# An antibody Fv and its variants against a bacterial FeoA family protein

The starting design is an antibody Fv whose loops lie across the strands and adjoining loops of its target, a bacterial FeoA family protein. All structures and binding outcomes here are computed, not measured.

Target: MNVTDLKPNQKAIIKHIGDLGDLSHRLVELGITCGEIIKLVRVAPLGNPLEVKVHDERIVMRKEDAKKIEVEEL

Starting design: VH: QVQLVQSGAEVKKPGASVKVSCKGSGYEFWRLDIHWVRQAPGQRLEWIGEIFPYDGTPKYNQKFKGRVTLTVDISASTAYMELSSLRSEDTAVYYCARDSDEVPIGIWGQGTLVTVSS VL: DVVMTQSPLSLPVTPGEPASISCRSSQSLVNLYGFKGLNWYLQKPGQSPQLLIYNASNRASGVPDRFSGSGSGTDFTLKISRVEAEDVGVYYCMQELQEPYTFGQGTKVEIK

The predicted pose of the binder on its target:
Amino acid sequence: MNVTDLKPNQKAIIKHIGDLGDLSHRLVELGITCGEIIKLVRVAPLGNPLEVKVHDERIVMRKEDAKKIEVEEL
Amino acid sequence: QVQLVQSGAEVKKPGASVKVSCKGSGYEFWRLDIHWVRQAPGQRLEWIGEIFPYDGTPKYNQKFKGRVTLTVDISASTAYMELSSLRSEDTAVYYCARDSDEVPIGIWGQGTLVTVSS
Amino acid sequence: DVVMTQSPLSLPVTPGEPASISCRSSQSLVNLYGFKGLNWYLQKPGQSPQLLIYNASNRASGVPDRFSGSGSGTDFTLKISRVEAEDVGVYYCMQELQEPYTFGQGTKVEIK
Repeated sequence: MNVTDLKPNQKAIIKHIGDLGDLSHRLVELGITCGEIIKLVRVAPLGNPLEVKVHDERIVMRKEDAKKIEVEEL
Repeated sequence: QVQLVQSGAEVKKPGASVKVSCKGSGYEFWRLDIHWVRQAPGQRLEWIGEIFPYDGTPKYNQKFKGRVTLTVDISASTAYMELSSLRSEDTAVYYCARDSDEVPIGIWGQGTLVTVSS
Repeated sequence: DVVMTQSPLSLPVTPGEPASISCRSSQSLVNLYGFKGLNWYLQKPGQSPQLLIYNASNRASGVPDRFSGSGSGTDFTLKISRVEAEDVGVYYCMQELQEPYTFGQGTKVEIK
């Protein structure tokens, strides 16, 4: 299960974060790691990009990056 | 059927506190944020804050920080909003609302009238 | 905070005729990726608010197609193509772009 499987406003626990290139660096700087709660805030009309929220941080990411974030249902 | 049912109307004096309850049913209460919104007579709706029942983490509109406390009792499927140091301008209908799969303030309780008068 | 301004504040209508409500925000509600953080609610007499429109133009589940939303940036419009008696109440726009979430003053729609 990954971030793209969530419904809008659904929260889940981050289990694994794959290689996201530059985005990986930003996530580490923001303290976003496995075990944190991630919320899918909204999805653009065409399914890409997605906006997520972790703690108080809103992050827009492409669908391909969101697929690399493995999550577990609460 | 998803429902949010709130406690009954309250009449308070200035300086007192009030605690409004919001019982959720028809869904897994711990999975979705609960918001609190108020509407004073003739005024616009104001967002007070939100709480995530899973871990009890609250977030407050800065306007109310220091006077409002949001809590949950997961075993009772109930959220609570407590507002202290009441003033006459706190007279309002207080709503709880749940996130929906469309928007963060999507499903609303019936509202609780809180009247603050001398 | 983002200030939301509705116009008009009172809108008497004749059943069967169109109605239009404007909402303006103090800053853009559209982010760099096209998300529009603008929603519309209807509060019928004696009821709680109910969601009508989200993301500026998407109808919520069960909302009749006579309701439509449009706009971008700072200017948004709710239209009712043919007003029915059950449409009376107060309409609010709300921004969900950033916290605190903020609402417009409301537009009271009533039958004349």

Numbering runs sequentially along each chain. Binder residues are marked HC (heavy chain) or LC (light chain), and unmarked residues are the target's.

On the heavy side, HC D33 forms salt bridges with K11 and K39, and HC D99 also pairs with K39. HC W30, HC F52 and HC Y54 gather around L74, while the CDR-H3 backbone hydrogen-bonds to N9. On the light side, LC Y33 covers P49 and V60, and LC F35 lies against R42, V43, A44 and E51. LC E96 pairs with R42, and LC E99 with K53. Each design is made from the current lead, initially this one.

## HC R31D/LC F35Y

In silico, the affinity of HC R31D/LC F35Y falls far below that of the current lead. HC R31 was hydrogen-bonded to the L74 backbone, and LC F35 rested on R42 through A44. The variant cannot be placed reliably, so the charge reversal, the added hydroxyl or both could be responsible.

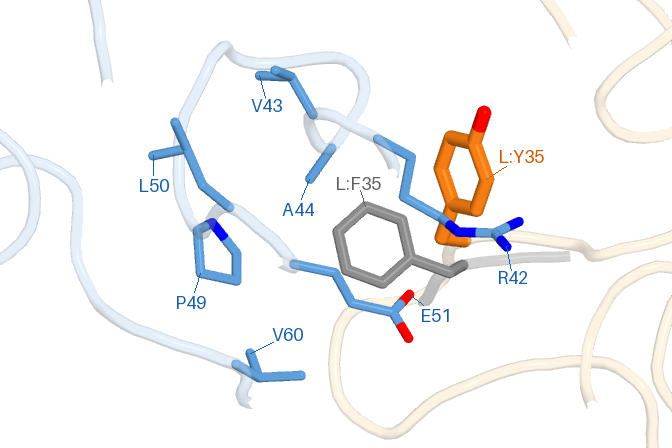
LC F35Y beside R42, V43, A44, P49, L50, E51 and V60, with the old side chain gray, the new one orange and target residues blue. Throughout, dashed lines are the polar contacts of just the one model drawn; only those that persist from model to model count as bonds in the text.

## HC S100Y

The binder is modified through HC S100Y, and its predicted affinity falls. The serine reached N9 through its backbone, a bond that tyrosine could in principle keep. No dependable complex emerges, but the bulky ring may disturb the CDR-H3 shape that presents this backbone.

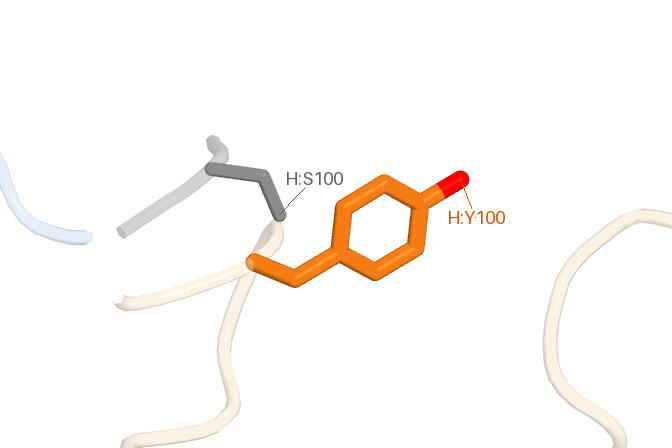
HC S100Y, with no target residue near enough to be drawn.

## LC N55K/E99D

LC N55K/E99D leaves the Fv a far weaker binder in the model. LC N55 had no persistent contact, whereas LC E99 paired with K53, and the new arrangement is uncertain. A shorter acid might fall short of K53, and an added lysine might be unwelcome on this largely basic surface, but the effects cannot be separated.

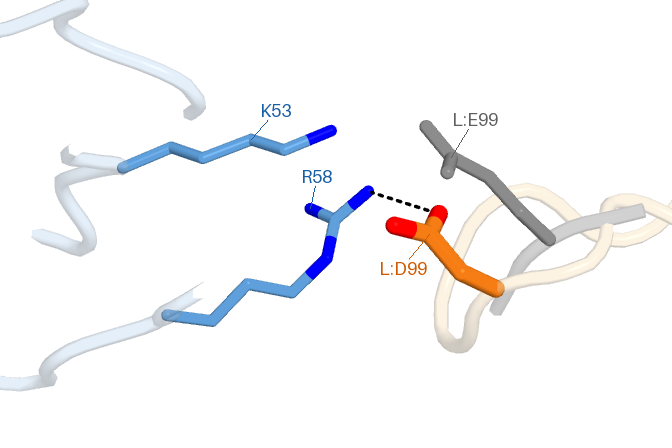
LC E99D with the target's K53 and R58.

## LC N55G

Introducing LC N55G leaves predicted affinity about the same, and the edit is not kept. Neither residue holds a steady contact, although LC F35 picks up packing on P49 and V60. The asparagine side chain seems dispensable in this background, which does not tell us whether lysine would be tolerated.

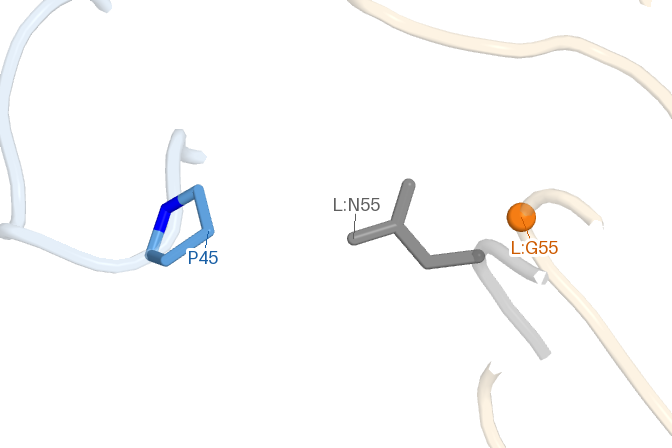
LC N55G with the target's P45.

## LC F35V/E99W

For LC F35V/E99W, computed binding worsens sharply. Valine has much less surface than phenylalanine to lay against R42 through A44, and tryptophan cannot replace the salt bridge to K53. Either loss is a plausible cause, though there is no trustworthy structure to check.

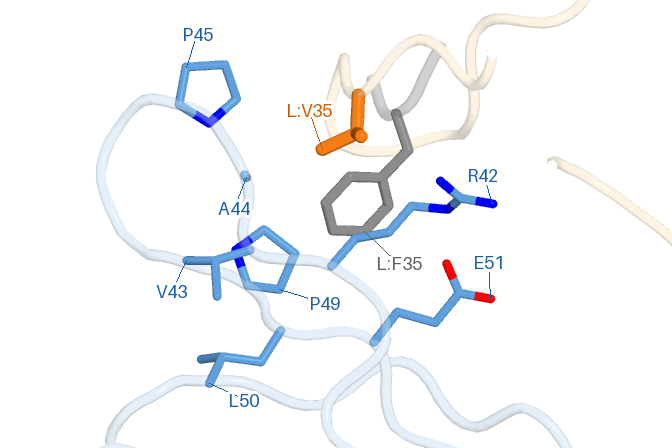
LC F35V among R42, V43, A44, P45, P49, L50 and E51.

## HC D101G

The modelled affinity of HC D101G declines relative to the current lead. The aspartate only grazed P8 and N9, and the variant has no well-defined placement, so contacts do not explain the drop. Glycine may loosen the loop, or the lost charge may matter.

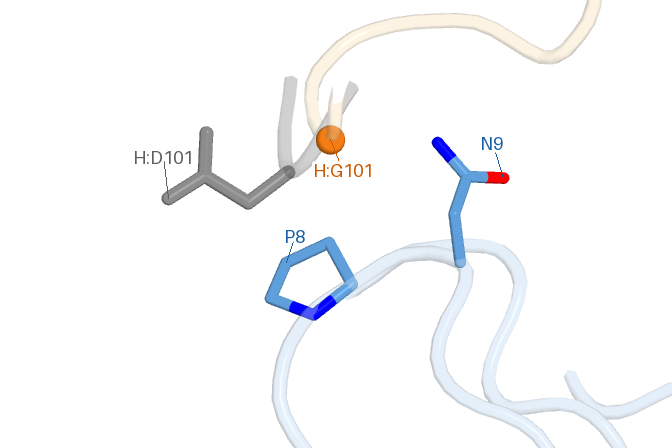
HC D101G next to P8 and N9.

## HC W30I

With HC W30I, predicted affinity holds roughly steady. Isoleucine gives up the tryptophan's packing on L74, and LC E96 loses its backbone hydrogen bond to R42. Neither contact appears essential here, and the starting design remains the current lead.

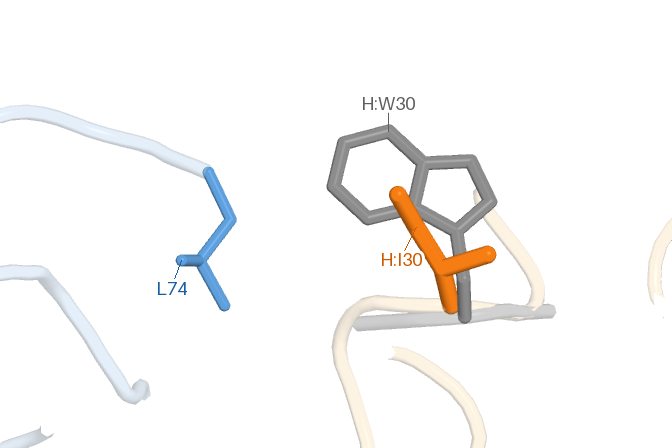
HC W30I with the target's L74.

## HC Y54H/S100Y

HC Y54H/S100Y is expected to make a much weaker binder. HC Y54 packed against I37 and L74, and a smaller, more polar histidine may suit them poorly, though the variant's contacts are unresolved. HC S100Y alone costs less, suggesting that the histidine adds to the damage.

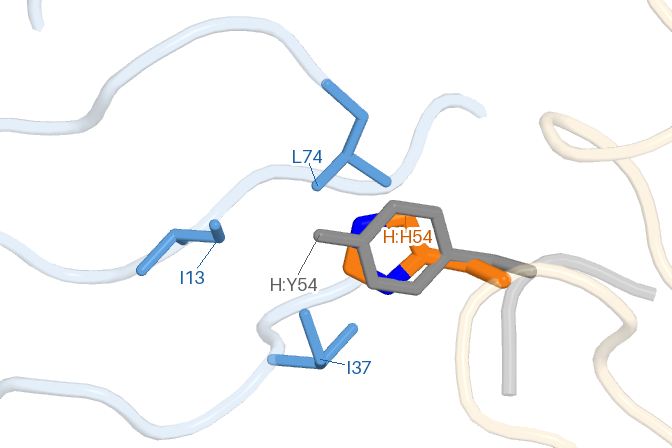
HC Y54H near I13, I37 and L74.

## LC G37Y

Introducing LC G37Y increases predicted affinity, and this design becomes the current lead. Where glycine scarcely reached R42, tyrosine packs against R42, E51 and R58 and hydrogen-bonds to E51. It probably suits this charged patch because its ring can lie along the long side chains while its hydroxyl meets the acid.

The surroundings adjust too. LC N55 gains a hydrogen bond to R42, and LC F35 reaches V60. LC E96 stops packing on R42 and shifts its backbone hydrogen bond to R58, while HC Y54 loses contact with I37.

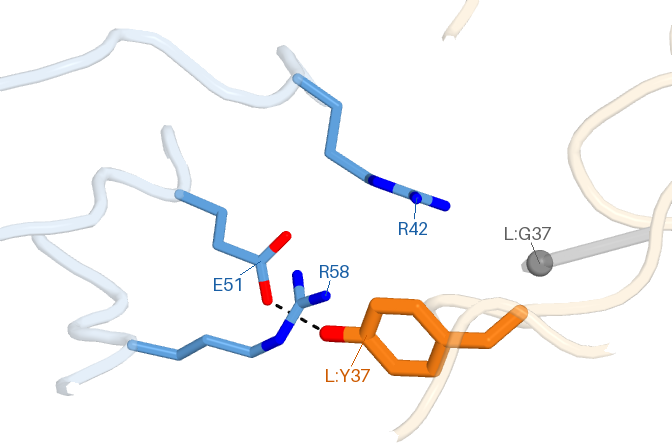
LC G37Y with R42, E51 and R58.

## HC Y54P

In the case of HC Y54P, modelled binding is far worse. The tyrosine was still resting on L74, and the variant finds no convincing position. Proline both removes the aromatic ring and constrains the backbone, so it may also distort CDR-H2.

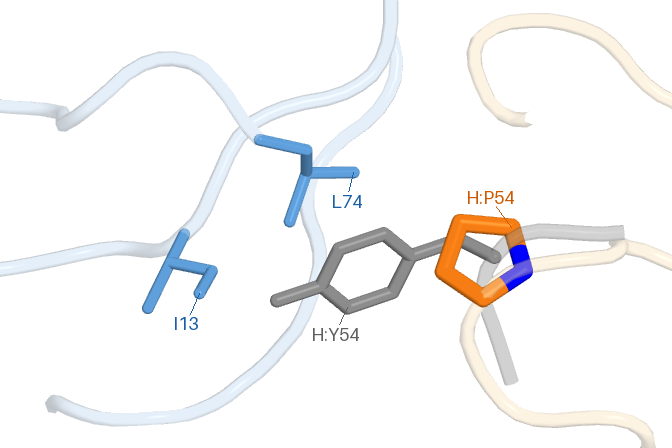
HC Y54P beside I13 and L74.

## HC Y54V

In silico, HC Y54V also has far lower affinity than the current lead. Its contacts cannot be assigned, but valine is hydrophobic and lacks proline's backbone ring. The simplest reading of both results is that this site needs tyrosine's size and shape against L74.

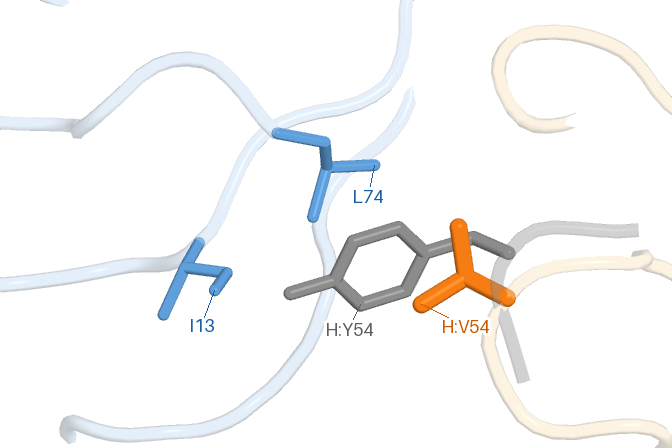
HC Y54V beside I13 and L74.

## HC V103G

The binder is modified through HC V103G, and its predicted affinity rises, so the edit is carried forward. The valine's backbone hydrogen bond to N9 gives way to a glancing contact, while HC Y54 regains I37. The local contacts do not account for the gain, but glycine may let the heavy chain settle more comfortably.

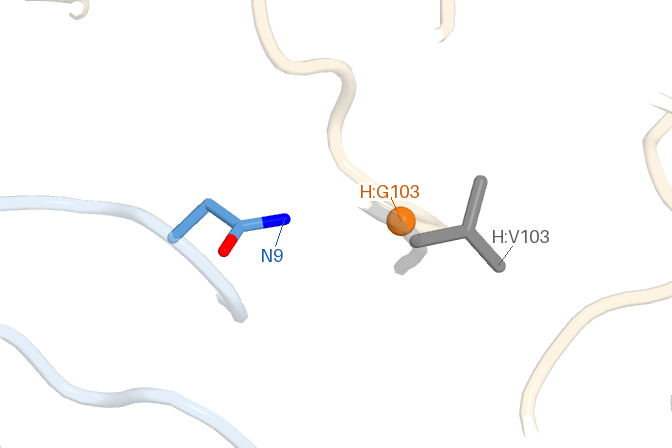
HC V103G with the target's N9.

## HC W30Y/LC Y33F

HC W30Y/LC Y33F yields a stronger predicted binder, and both edits join the current lead. HC Y30 packs on L74 and hydrogen-bonds to its backbone, as tryptophan did in the preceding lead. LC F33 keeps the contact with V60, a nonpolar partner with no need for a hydroxyl. The unchanged contacts offer no clear explanation, and neither edit can be credited alone.

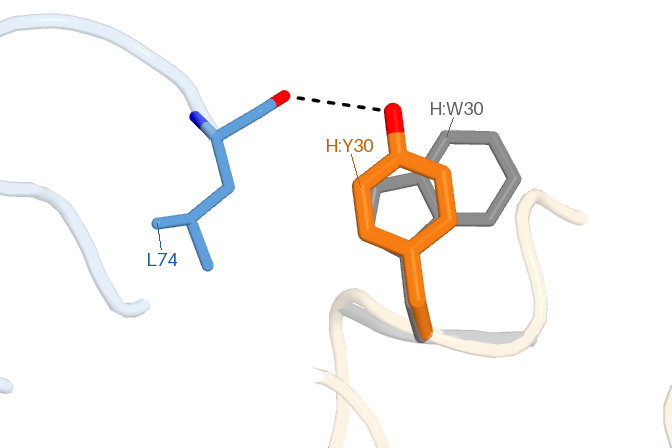
HC W30Y with the target's L74.

## HC L32N

Introducing HC L32N raises computed affinity, and the edit is kept. Leucine and asparagine both merely brush N9, so no new contact explains it. A smaller, polar side chain may sit more easily beside that polar residue.

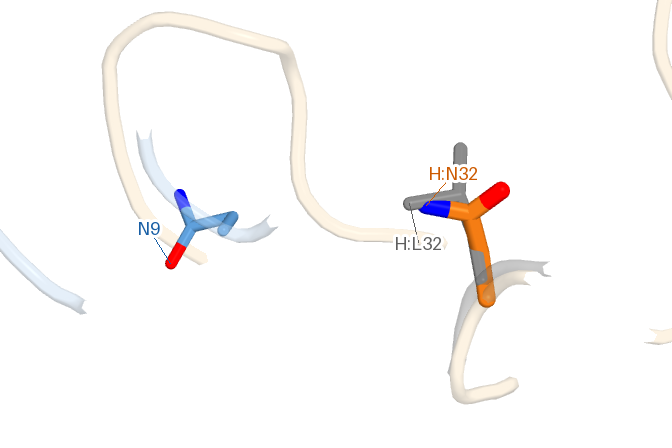
HC L32N with the target's N9.

## LC Y37L/L97Y

For LC Y37L/L97Y, predicted binding worsens greatly, and the current lead stands. LC L37 still touches R42 but loses the packing on E51 and R58 and the hydrogen bond to E51. LC L97 had a backbone hydrogen bond to R58, whereas LC Y97 makes no lasting contact. New packing of HC R31 on L74 and LC F35 on V43 evidently does not compensate. Both sites lose contacts, so both may contribute.

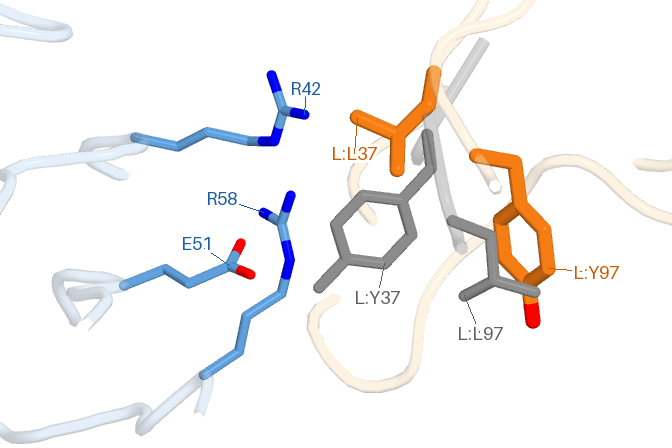
LC Y37L/L97Y with R42, E51 and R58.

## The final design and what the target wants

The best design overall is HC W30Y/L32N/V103G with LC Y33F/G37Y. It is predicted to bind far better than the start, with a confidently modelled interface.

Final design: VH: QVQLVQSGAEVKKPGASVKVSCKGSGYEFYRNDIHWVRQAPGQRLEWIGEIFPYDGTPKYNQKFKGRVTLTVDISASTAYMELSSLRSEDTAVYYCARDSDEGPIGIWGQGTLVTVSS VL: DVVMTQSPLSLPVTPGEPASISCRSSQSLVNLFGFKYLNWYLQKPGQSPQLLIYNASNRASGVPDRFSGSGSGTDFTLKISRVEAEDVGVYYCMQELQEPYTFGQGTKVEIK

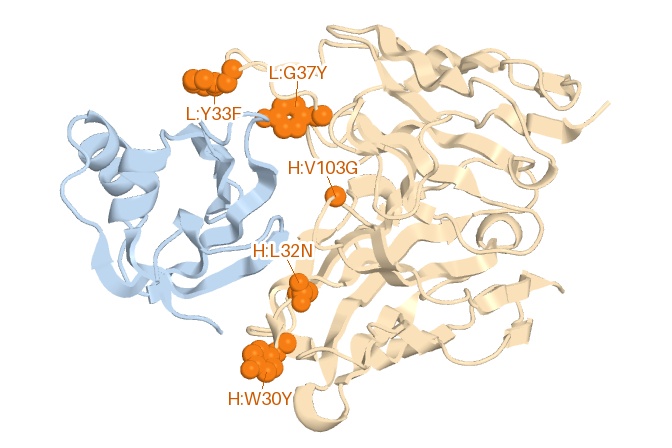
The whole final complex, with the target pale blue, the binder pale orange and side chains that differ from the start as orange spheres.

The predictions favor acids facing the target's basic strand residues: HC D33 at K11 and K39, HC D99 at K39, and LC E96 at R42. The case for LC E99 is less clear, since it ends up near the like-charged D56 without its salt bridge to K53.

They also favor aromatic rings on both chains. HC F52 and HC Y54 cover I37 and L74, helped at L74 by the more tolerant HC position 30. LC F33 and LC F35 cover the patch around V60, and LC Y37 combines packing with hydrogen bonding among R42, E51 and R58. Near N9, small or polar residues are preferred: HC N32, HC S100 and HC G103, the latter two bonding to N9 through their backbones in the final complex.

The predictions argue against proline or valine at HC 54, tyrosine at HC 100 and glycine at HC 101. Aliphatic replacements for LC F35 and LC Y37 also look unfavorable, though that evidence comes only from paired edits.